Client: The target is a Sphingomonas protein annotated as a Tat (twin-arginine translocation) pathway signal sequence: MITHTTRRALIGGAGLFAVAGGIAITSQAKGATLPAVDRTAWDQAFKAMTEANRAYDAAEVWYDRADTAGTATDAMYAEYERYGEAQYETTWTLFAIPAPDRMALLWKTEYLFGDHMGANGSSPSWAAHVMEWYMADQRRLLGQEAR

The starting minibinder is: MKKKVSKRLKAFFRLARRANKALIAGDFDEDLLDDLENFEFDEDDEDFVEIFKKYIDFIKEIVQ

Predicted starting complex, target first:
């Protein structure tokens, strides 16, 4: 299962929300005192995905240099693949968390229709699964609660 | 086996992206719904068609 083509979608989605992190004092007010929504699980999973993306990007640079130099080994490739698997798992975990608010829903929208399915291809069974999670978020946030 | 997304499916994803952003912003209108309902999928994409027609039906339910 070689998933090299999923890299672009992850960078695009993470970059969109990482801009807010640069002035993150207000997000440091940490939903603990905010009355509207509990973002704890989402924020923790988003941070985990961001860290896994960074590690995977570094592993790709490391592996690409060895490959270009003709010194890459099967063990190095297997190590690089483990970073990709971790990145995939953190993204999947994040997507499975109900979006706490419209900003998180926007992130899922850009990931699905902008970066992932549109750029990388997908299996129908994968698409069916994530679309169910996505529609549940939309019903909750845009139907009754979004008022 | 993964498949590349066809040009027709990419067009649907652009429409879906725009429609969802309008939903989030509270600006969804009947022209967007008409565009979704009238969208013609390629028969080569039949496995995806069922998924996204279900999505279109879901949007109709949510905006009514």
């Amino acid at each position: 299962m070689i998933t090299h083509t999923t890299r672009r979608a992850l960078i695009g989605g993470a970059g969109l929300f990482a801009v807010a992190g640069g002035i993150a004092i207000t997000s440091q007010a940490k939903g603990a005192t905010l009355p509207a929504v509990d973002r704890t699980a989402w924020d923790q999973a988003f941070k985990a995905m961001t860290e896994a993306n960074r590690a995977y990007d570094a592993a790709e640079v490391w592996y690409d240099r060895a490959d270009t130099a003709g010194t890459a080994t099967d063990a190095m490739y297997a190590e690089y693949e483990r970073y990709g698997e971790a990145q995939y798992e953190t993204t999947w975990t994040l997507f499975a968390i109900p979006a706490p608010d419209r900003m998180a829903l926007l992130w899922k929208t850009e990931y699905l229709f902008g970066d992932h399915m549109g750029a990388n291809g997908s299996s129908p069974s994968w698409a069916a699964h994530v679309m169910e999670w996505y529609m549940a978020d939309q019903r909750r946030l845009l139907g009754q609660e979004a008022r | 086996m993964k498949k590349k997304v066809s040009k027709r499916l990419k067009a649907f994803f652009r429409l879906a992206r725009r429609a969802n952003k309008a939903l989030i912003a509270g600006d969804f209108d009947e022209d967007l719904l008409d565009d979704l309902e009238n969208f013609e999928f390629d028969e080569d994409d039949e496995d995806f068609v069922e998924i996204f027609k279900k999505y279109i039906d879901f949007i109709k339910e949510i905006v009514q």

Where do they meet?

Consultant: On a mostly helical surface; residues numbered above 100 are the target's, and the others I name are the binder's. On binder helix 1, F13 and A16 lie against F113, R17 and K21 form salt bridges with E110, and I24 covers L105 and L106. Helix 3 runs past P124, M131 and M135. All structures and binding effects here, however plausible, are computed rather than measured.

Client: Is it true, as my colleague thinks, that K3→F/F13→L/L23→P binds more poorly than the start?

Consultant: Yes, predicted binding is far poorer. No reliable placement emerges. F13 normally touches F113, M117 and G118; leucine may cover less, and proline may disrupt helix 1, but this round cannot separate the causes. The start remains the incumbent.

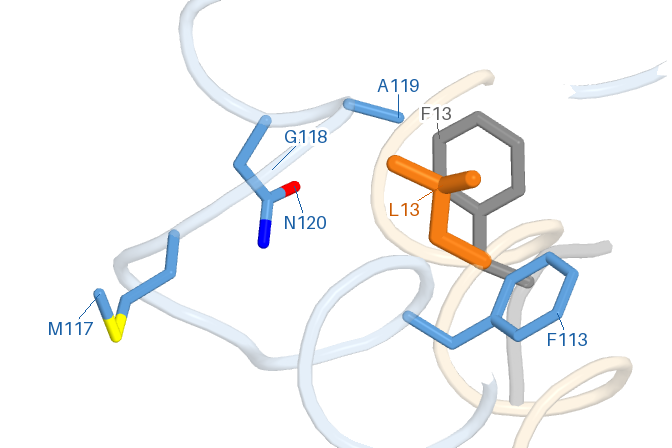
F13→L near F113, M117 and G118, with the old side chain gray, the new one orange and target residues blue. Throughout, dashed lines are the polar contacts of just the one model drawn; the discussion ignores those that don't recur across predictions.

Client: Any binding penalty from L23→E/D47→S?

Consultant: Yes, a predicted penalty. Where L23 only grazes the target, E23 hydrogen-bonds to Q138 and meets L142, while S47 keeps the P124 contact. These contacts don't explain the decline.

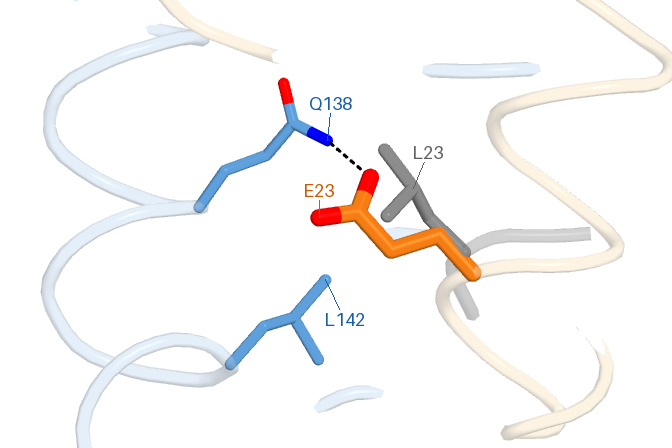
L23→E beside Q138 and L142.

Client: Is binding lost with I24→E/F58→Y?

Consultant: Yes, predicted binding declines sharply, leaving no dependable pose. The incumbent's I24 rests against R102, L105 and L106, and F58 against M135, Q138 and R139. Either edit, or their combination, could be responsible.

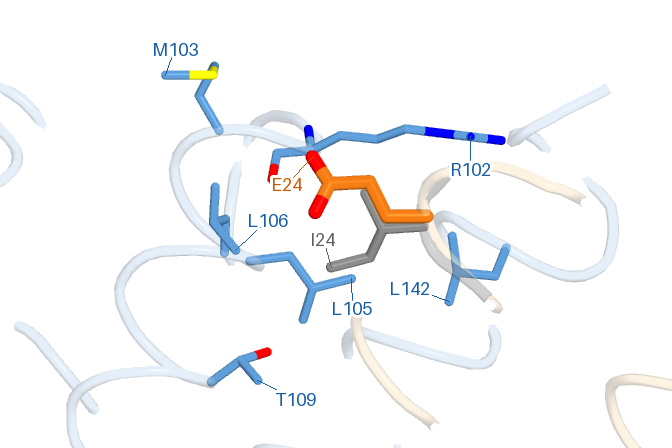
I24→E overlaid on the incumbent's pose, near R102, L105 and L106.

Client: If K2→F/Y55→F/F58→V were adopted, would it be worth keeping?

Consultant: Yes, predicted binding improves, making this the incumbent. F55 retains tyrosine's contacts with M131 and M135 and adds F113, Y134 and Q138. V58 keeps M135 and R139, and F2 settles against S122, which lysine only brushed. Shedding the hydroxyl may suit ring 55 to its greasy surroundings, though no edit earns sole credit.

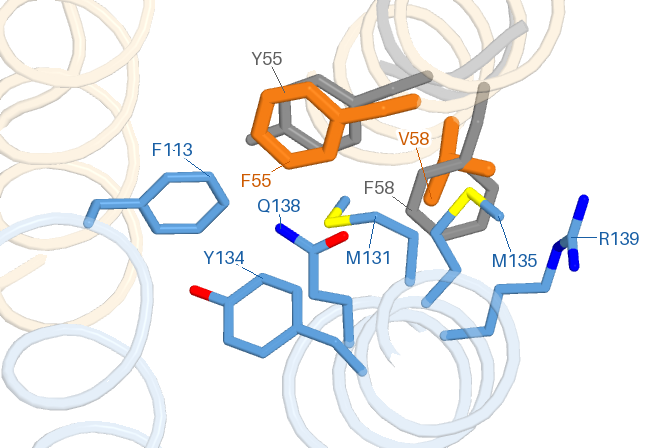
Y55→F/F58→V among F113, M131, Y134, M135 and R139.

Client: Judge R17→L/N20→S: does binding drop?

Consultant: No, it is predicted to climb, and both edits carry forward. L17 gives up the E110 salt bridge but lies against T109, E110 and F113. S20 keeps asparagine's hydrogen bond to Y134, though not the one to Q138. Closer nonpolar packing may outweigh the lost polar links.

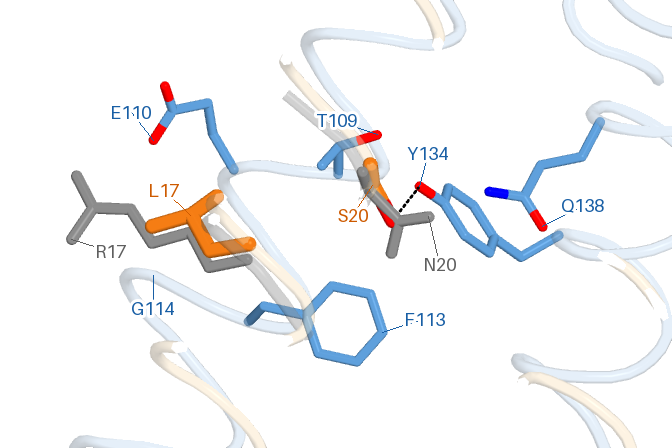
R17→L/N20→S with T109, E110, F113, Y134 and Q138.

Client: My colleague expects F2→Q/I51→M to bind more poorly. Is that so?

Consultant: No, predicted binding is comparable, so the incumbent stays. Q2 only skims G121 and S122, where F2 sits firmly. M51 trades E132 and M135 for A127, and S20 regains its Q138 bond, perhaps offsetting the losses.

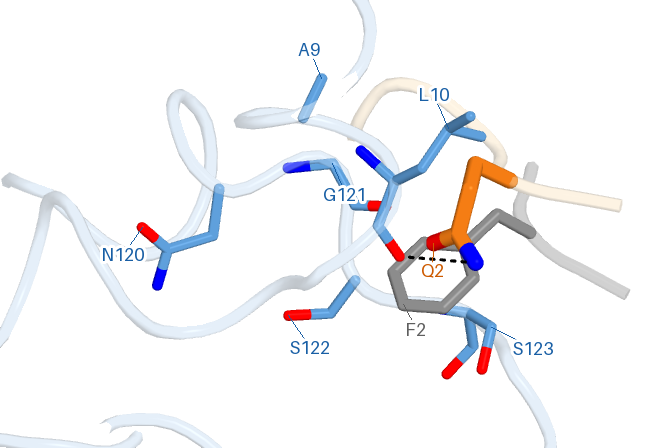
F2→Q beside G121, S122 and S123.

Client: Any penalty from M1→E/I24→E/I62→L?

Consultant: None; it's a predicted bonus, and our new incumbent. E1 hydrogen-bonds to S123, which methionine hardly reached, and L62 keeps Q138 and L142. E24 preserves the backbone bond to R102 and the contacts with L105 and L106, adding a hydrogen bond to T109. Glutamate therefore fits here, suggesting that its earlier setback involved F58→Y or the different surrounding sequence.

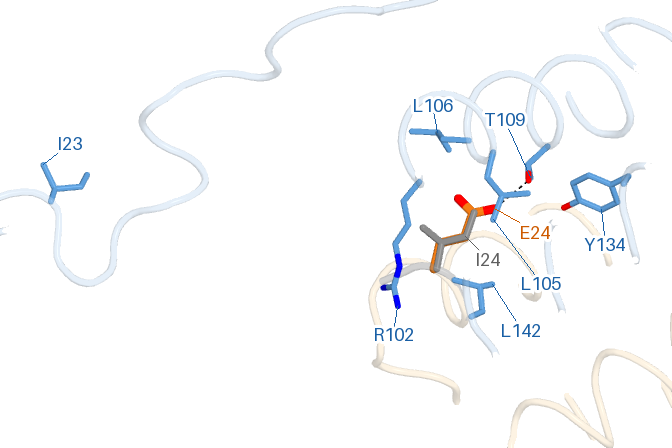
I24→E among R102, L105, L106 and T109.

Client: Is binding lost with K3→H/A16→K/E61→G?

Consultant: Yes, it falls steeply in the prediction, with no trustworthy pose. In the incumbent, K3 pairs its backbone with S122, A16 sits against F113, and E61 bridges to R139. Lysine may crowd F113, while glycine removes that salt bridge and may loosen helix 3.

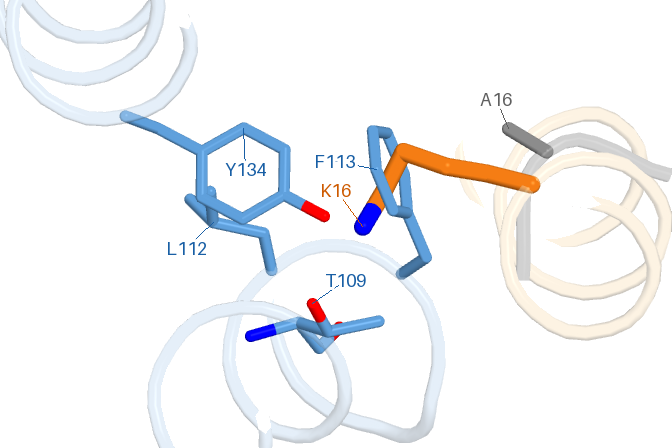
A16→K overlaid on the incumbent's pose, near T109, L112, F113 and Y134.

Client: Would E1→K/F13→R be worth keeping?

Consultant: Not especially; predicted binding barely changes, and the incumbent stands. K1 loses the S123 bond, and neighboring loop contacts go too. R13 still lies along F113 and M117 and adds a hydrogen bond to the G114 backbone, so its long stem may partly substitute for the ring.

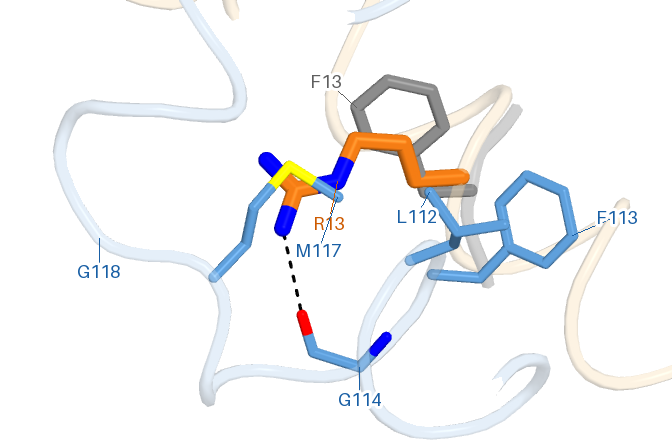
F13→R beside F113, G114 and M117.

Client: Judge F13→M/L23→G: does binding drop?

Consultant: Yes, the predicted drop is large, and the pose is uncertain. The edits remove the ring against F113 and M117 and the leucine now touching L142. Glycine may also destabilize helix 1, so methionine cannot be blamed alone.

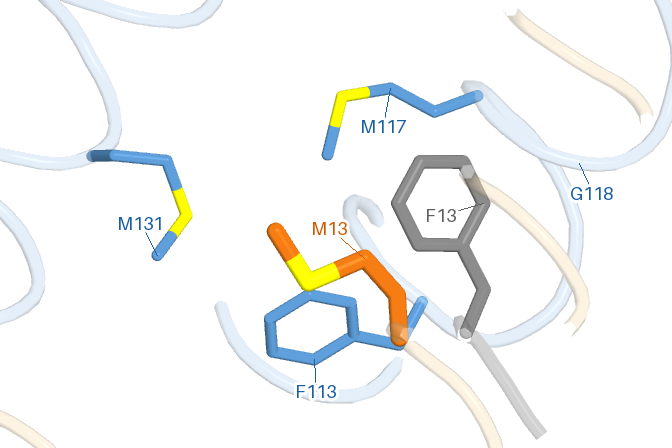
F13→M overlaid on the incumbent's pose, near F113, M117 and G118.

Client: Does F2→K/F55→I bind more poorly, as my colleague suspects?

Consultant: Yes, far more poorly by prediction. I55 keeps M131 and M135 but loses F113 and Y134, and K2 scarcely reaches G121 and S122. Since glutamine at position 2 was tolerated, I suspect mainly the missing ring at 55: isoleucine seems too short to span that patch.

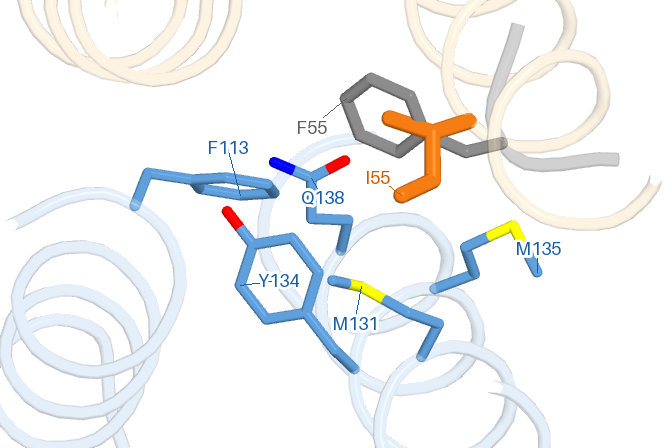
F55→I among F113, M131, Y134 and M135.

Client: Any penalty from K10→Y/E24→V/L62→K?

Consultant: Yes, modelled binding weakens. Y10 touches G118 as lysine did. V24 gains R102 and L142 packing but loses L105 and the T109 hydrogen bond, and K62 leaves Q138 and L142 for R139 and G143. Either loss could matter, as could placing lysine beside a positive arginine.

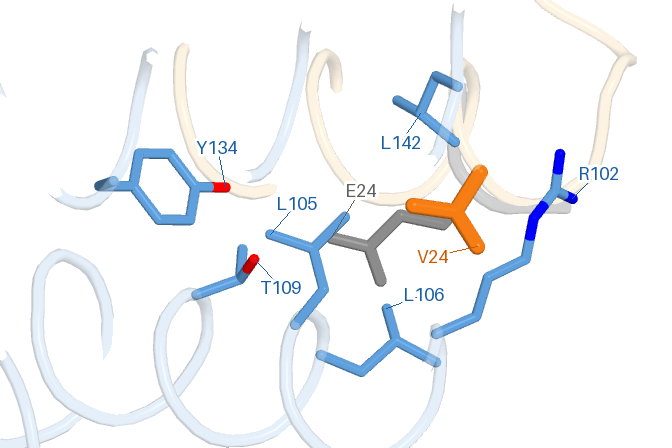
E24→V near R102, L105, L106, T109 and L142.

Client: Is binding lost with F13→D/A16→K?

Consultant: Yes, predicted binding declines greatly, and no convincing complex forms. Both original side chains touch F113, whose nonpolar ring probably suits these charged replacements poorly. A16→K again accompanies a large loss, though again with another edit.

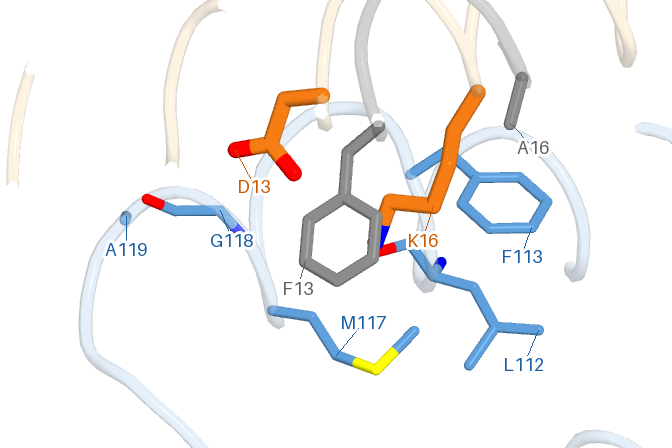
F13→D/A16→K overlaid on the incumbent's pose, near L112, F113 and M117.

Client: Would E1→D/D47→S/I51→Y be worth adopting?

Consultant: No, expected binding declines. The shorter D1 loses the S123 bond, and Y51 keeps A128 and M131 but loses E132 and M135. Nearby F52 and F55 also shed contacts, hinting that tyrosine disturbs the fit of helix 3. S47 still touches P124.

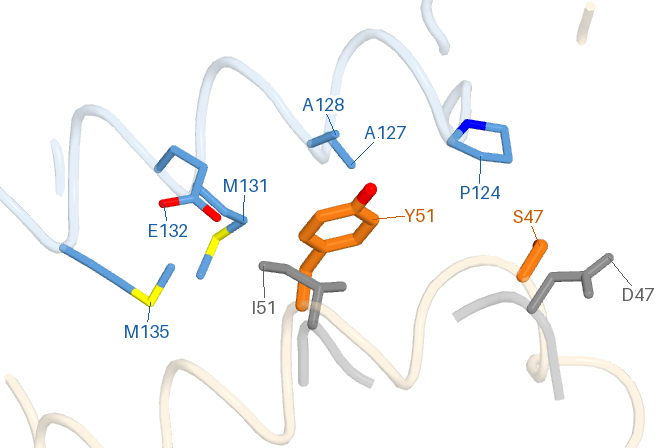
I51→Y/D47→S with P124, A128, M131, E132 and M135.

Client: Judge K4→Q/F13→L/F52→Q: does binding drop?

Consultant: Yes, it is predicted to drop heavily. L13 retains only F113, and Q52 loses the ring's contacts with M117 and M131. K4 had little contact to lose, so uncovering those methionines is the likelier cause.

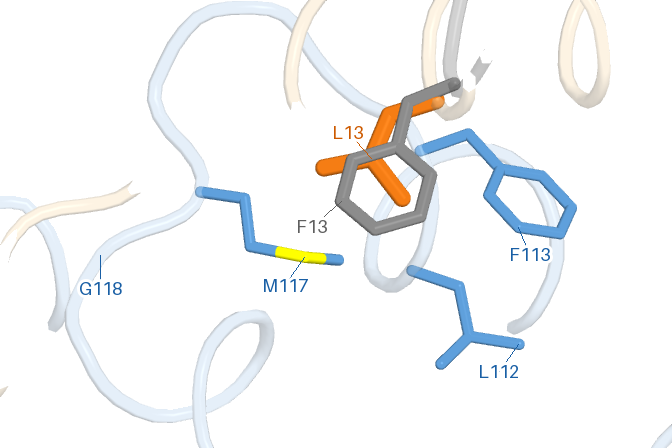
F13→L beside F113, M117 and G118.

Client: My colleague thinks K54→E/I59→K binds more poorly. Your opinion?

Consultant: The prediction agrees with your colleague. K54 forms a salt bridge with E132, whereas E54 puts like charges together, plausibly causing repulsion. Position 59 only brushes Q138 either way, though lysine there might affect the binder's fold.

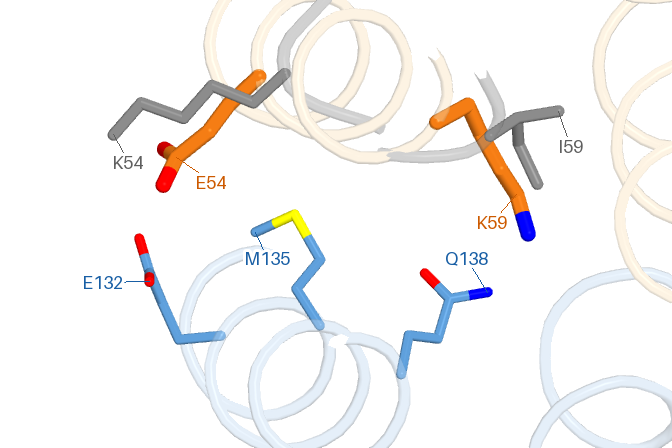
K54→E/I59→K near E132, M135 and Q138.

Client: Any penalty from D47→L/F55→R?

Consultant: Yes, a large predicted one, with no reliable pose. D47 ordinarily touches P124, while F55 nestles among F113, M131, Y134 and M135. Burying a charge there is probably costly, although L47 may contribute.

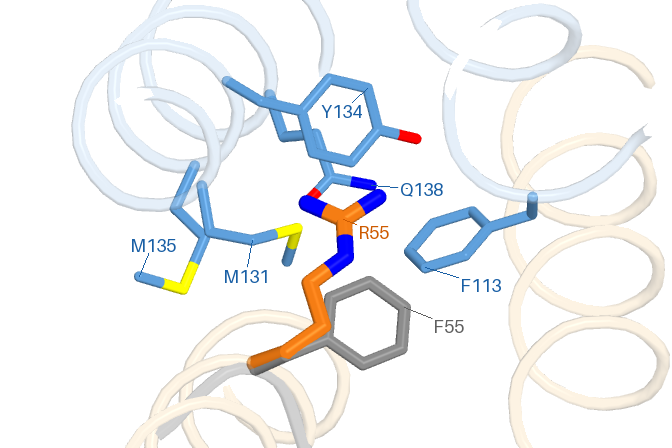
F55→R overlaid on the incumbent's pose, among F113, M131, Y134 and M135.

Client: Which design comes out best?

Consultant: The incumbent carrying M1→E/K2→F/R17→L/N20→S/I24→E/Y55→F/F58→V/I62→L, predicted to bind far better than the start, with a confidently modelled interface: EFKKVSKRLKAFFRLALRASKALEAGDFDEDLLDDLENFEFDEDDEDFVEIFKKFIDVIKELVQ

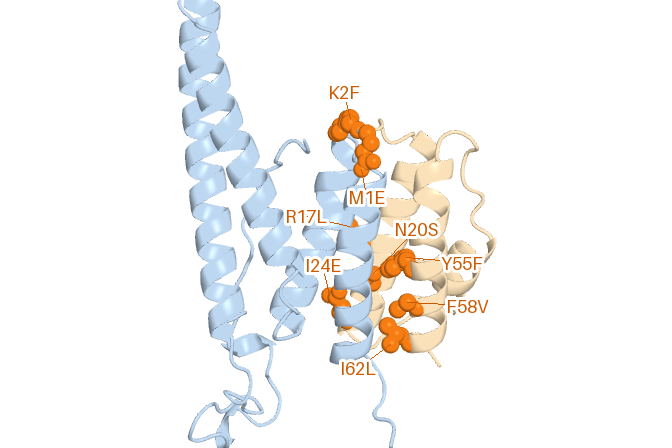
The final complex, with the target pale blue, the binder pale orange and side chains that differ from the start as orange spheres.

Client: What does this target want from a binder?

Consultant: The predictions favor a nonpolar center over F113, M117, M131, Y134 and M135: phenylalanine at 52 and 55, isoleucine or methionine at 51, leucine at 17 and a small alanine at 16. Position 13 appears to need reach across F113 and M117, which phenylalanine or arginine supplies. V58 and L62 extend the packing toward R139 and L142.

Around that center, they favor matched polar partners: S20 with Y134 and Q138, E24 with T109, K21 with E110, K54 with E132, E61 with R139, and E1 with S123.

They disfavor losing the rings at 52 and 55, aspartate at 13, lysine at 16, a negative charge beside E132, and proline or glycine at 23. Because every round combines edits, these single-position preferences remain inferences.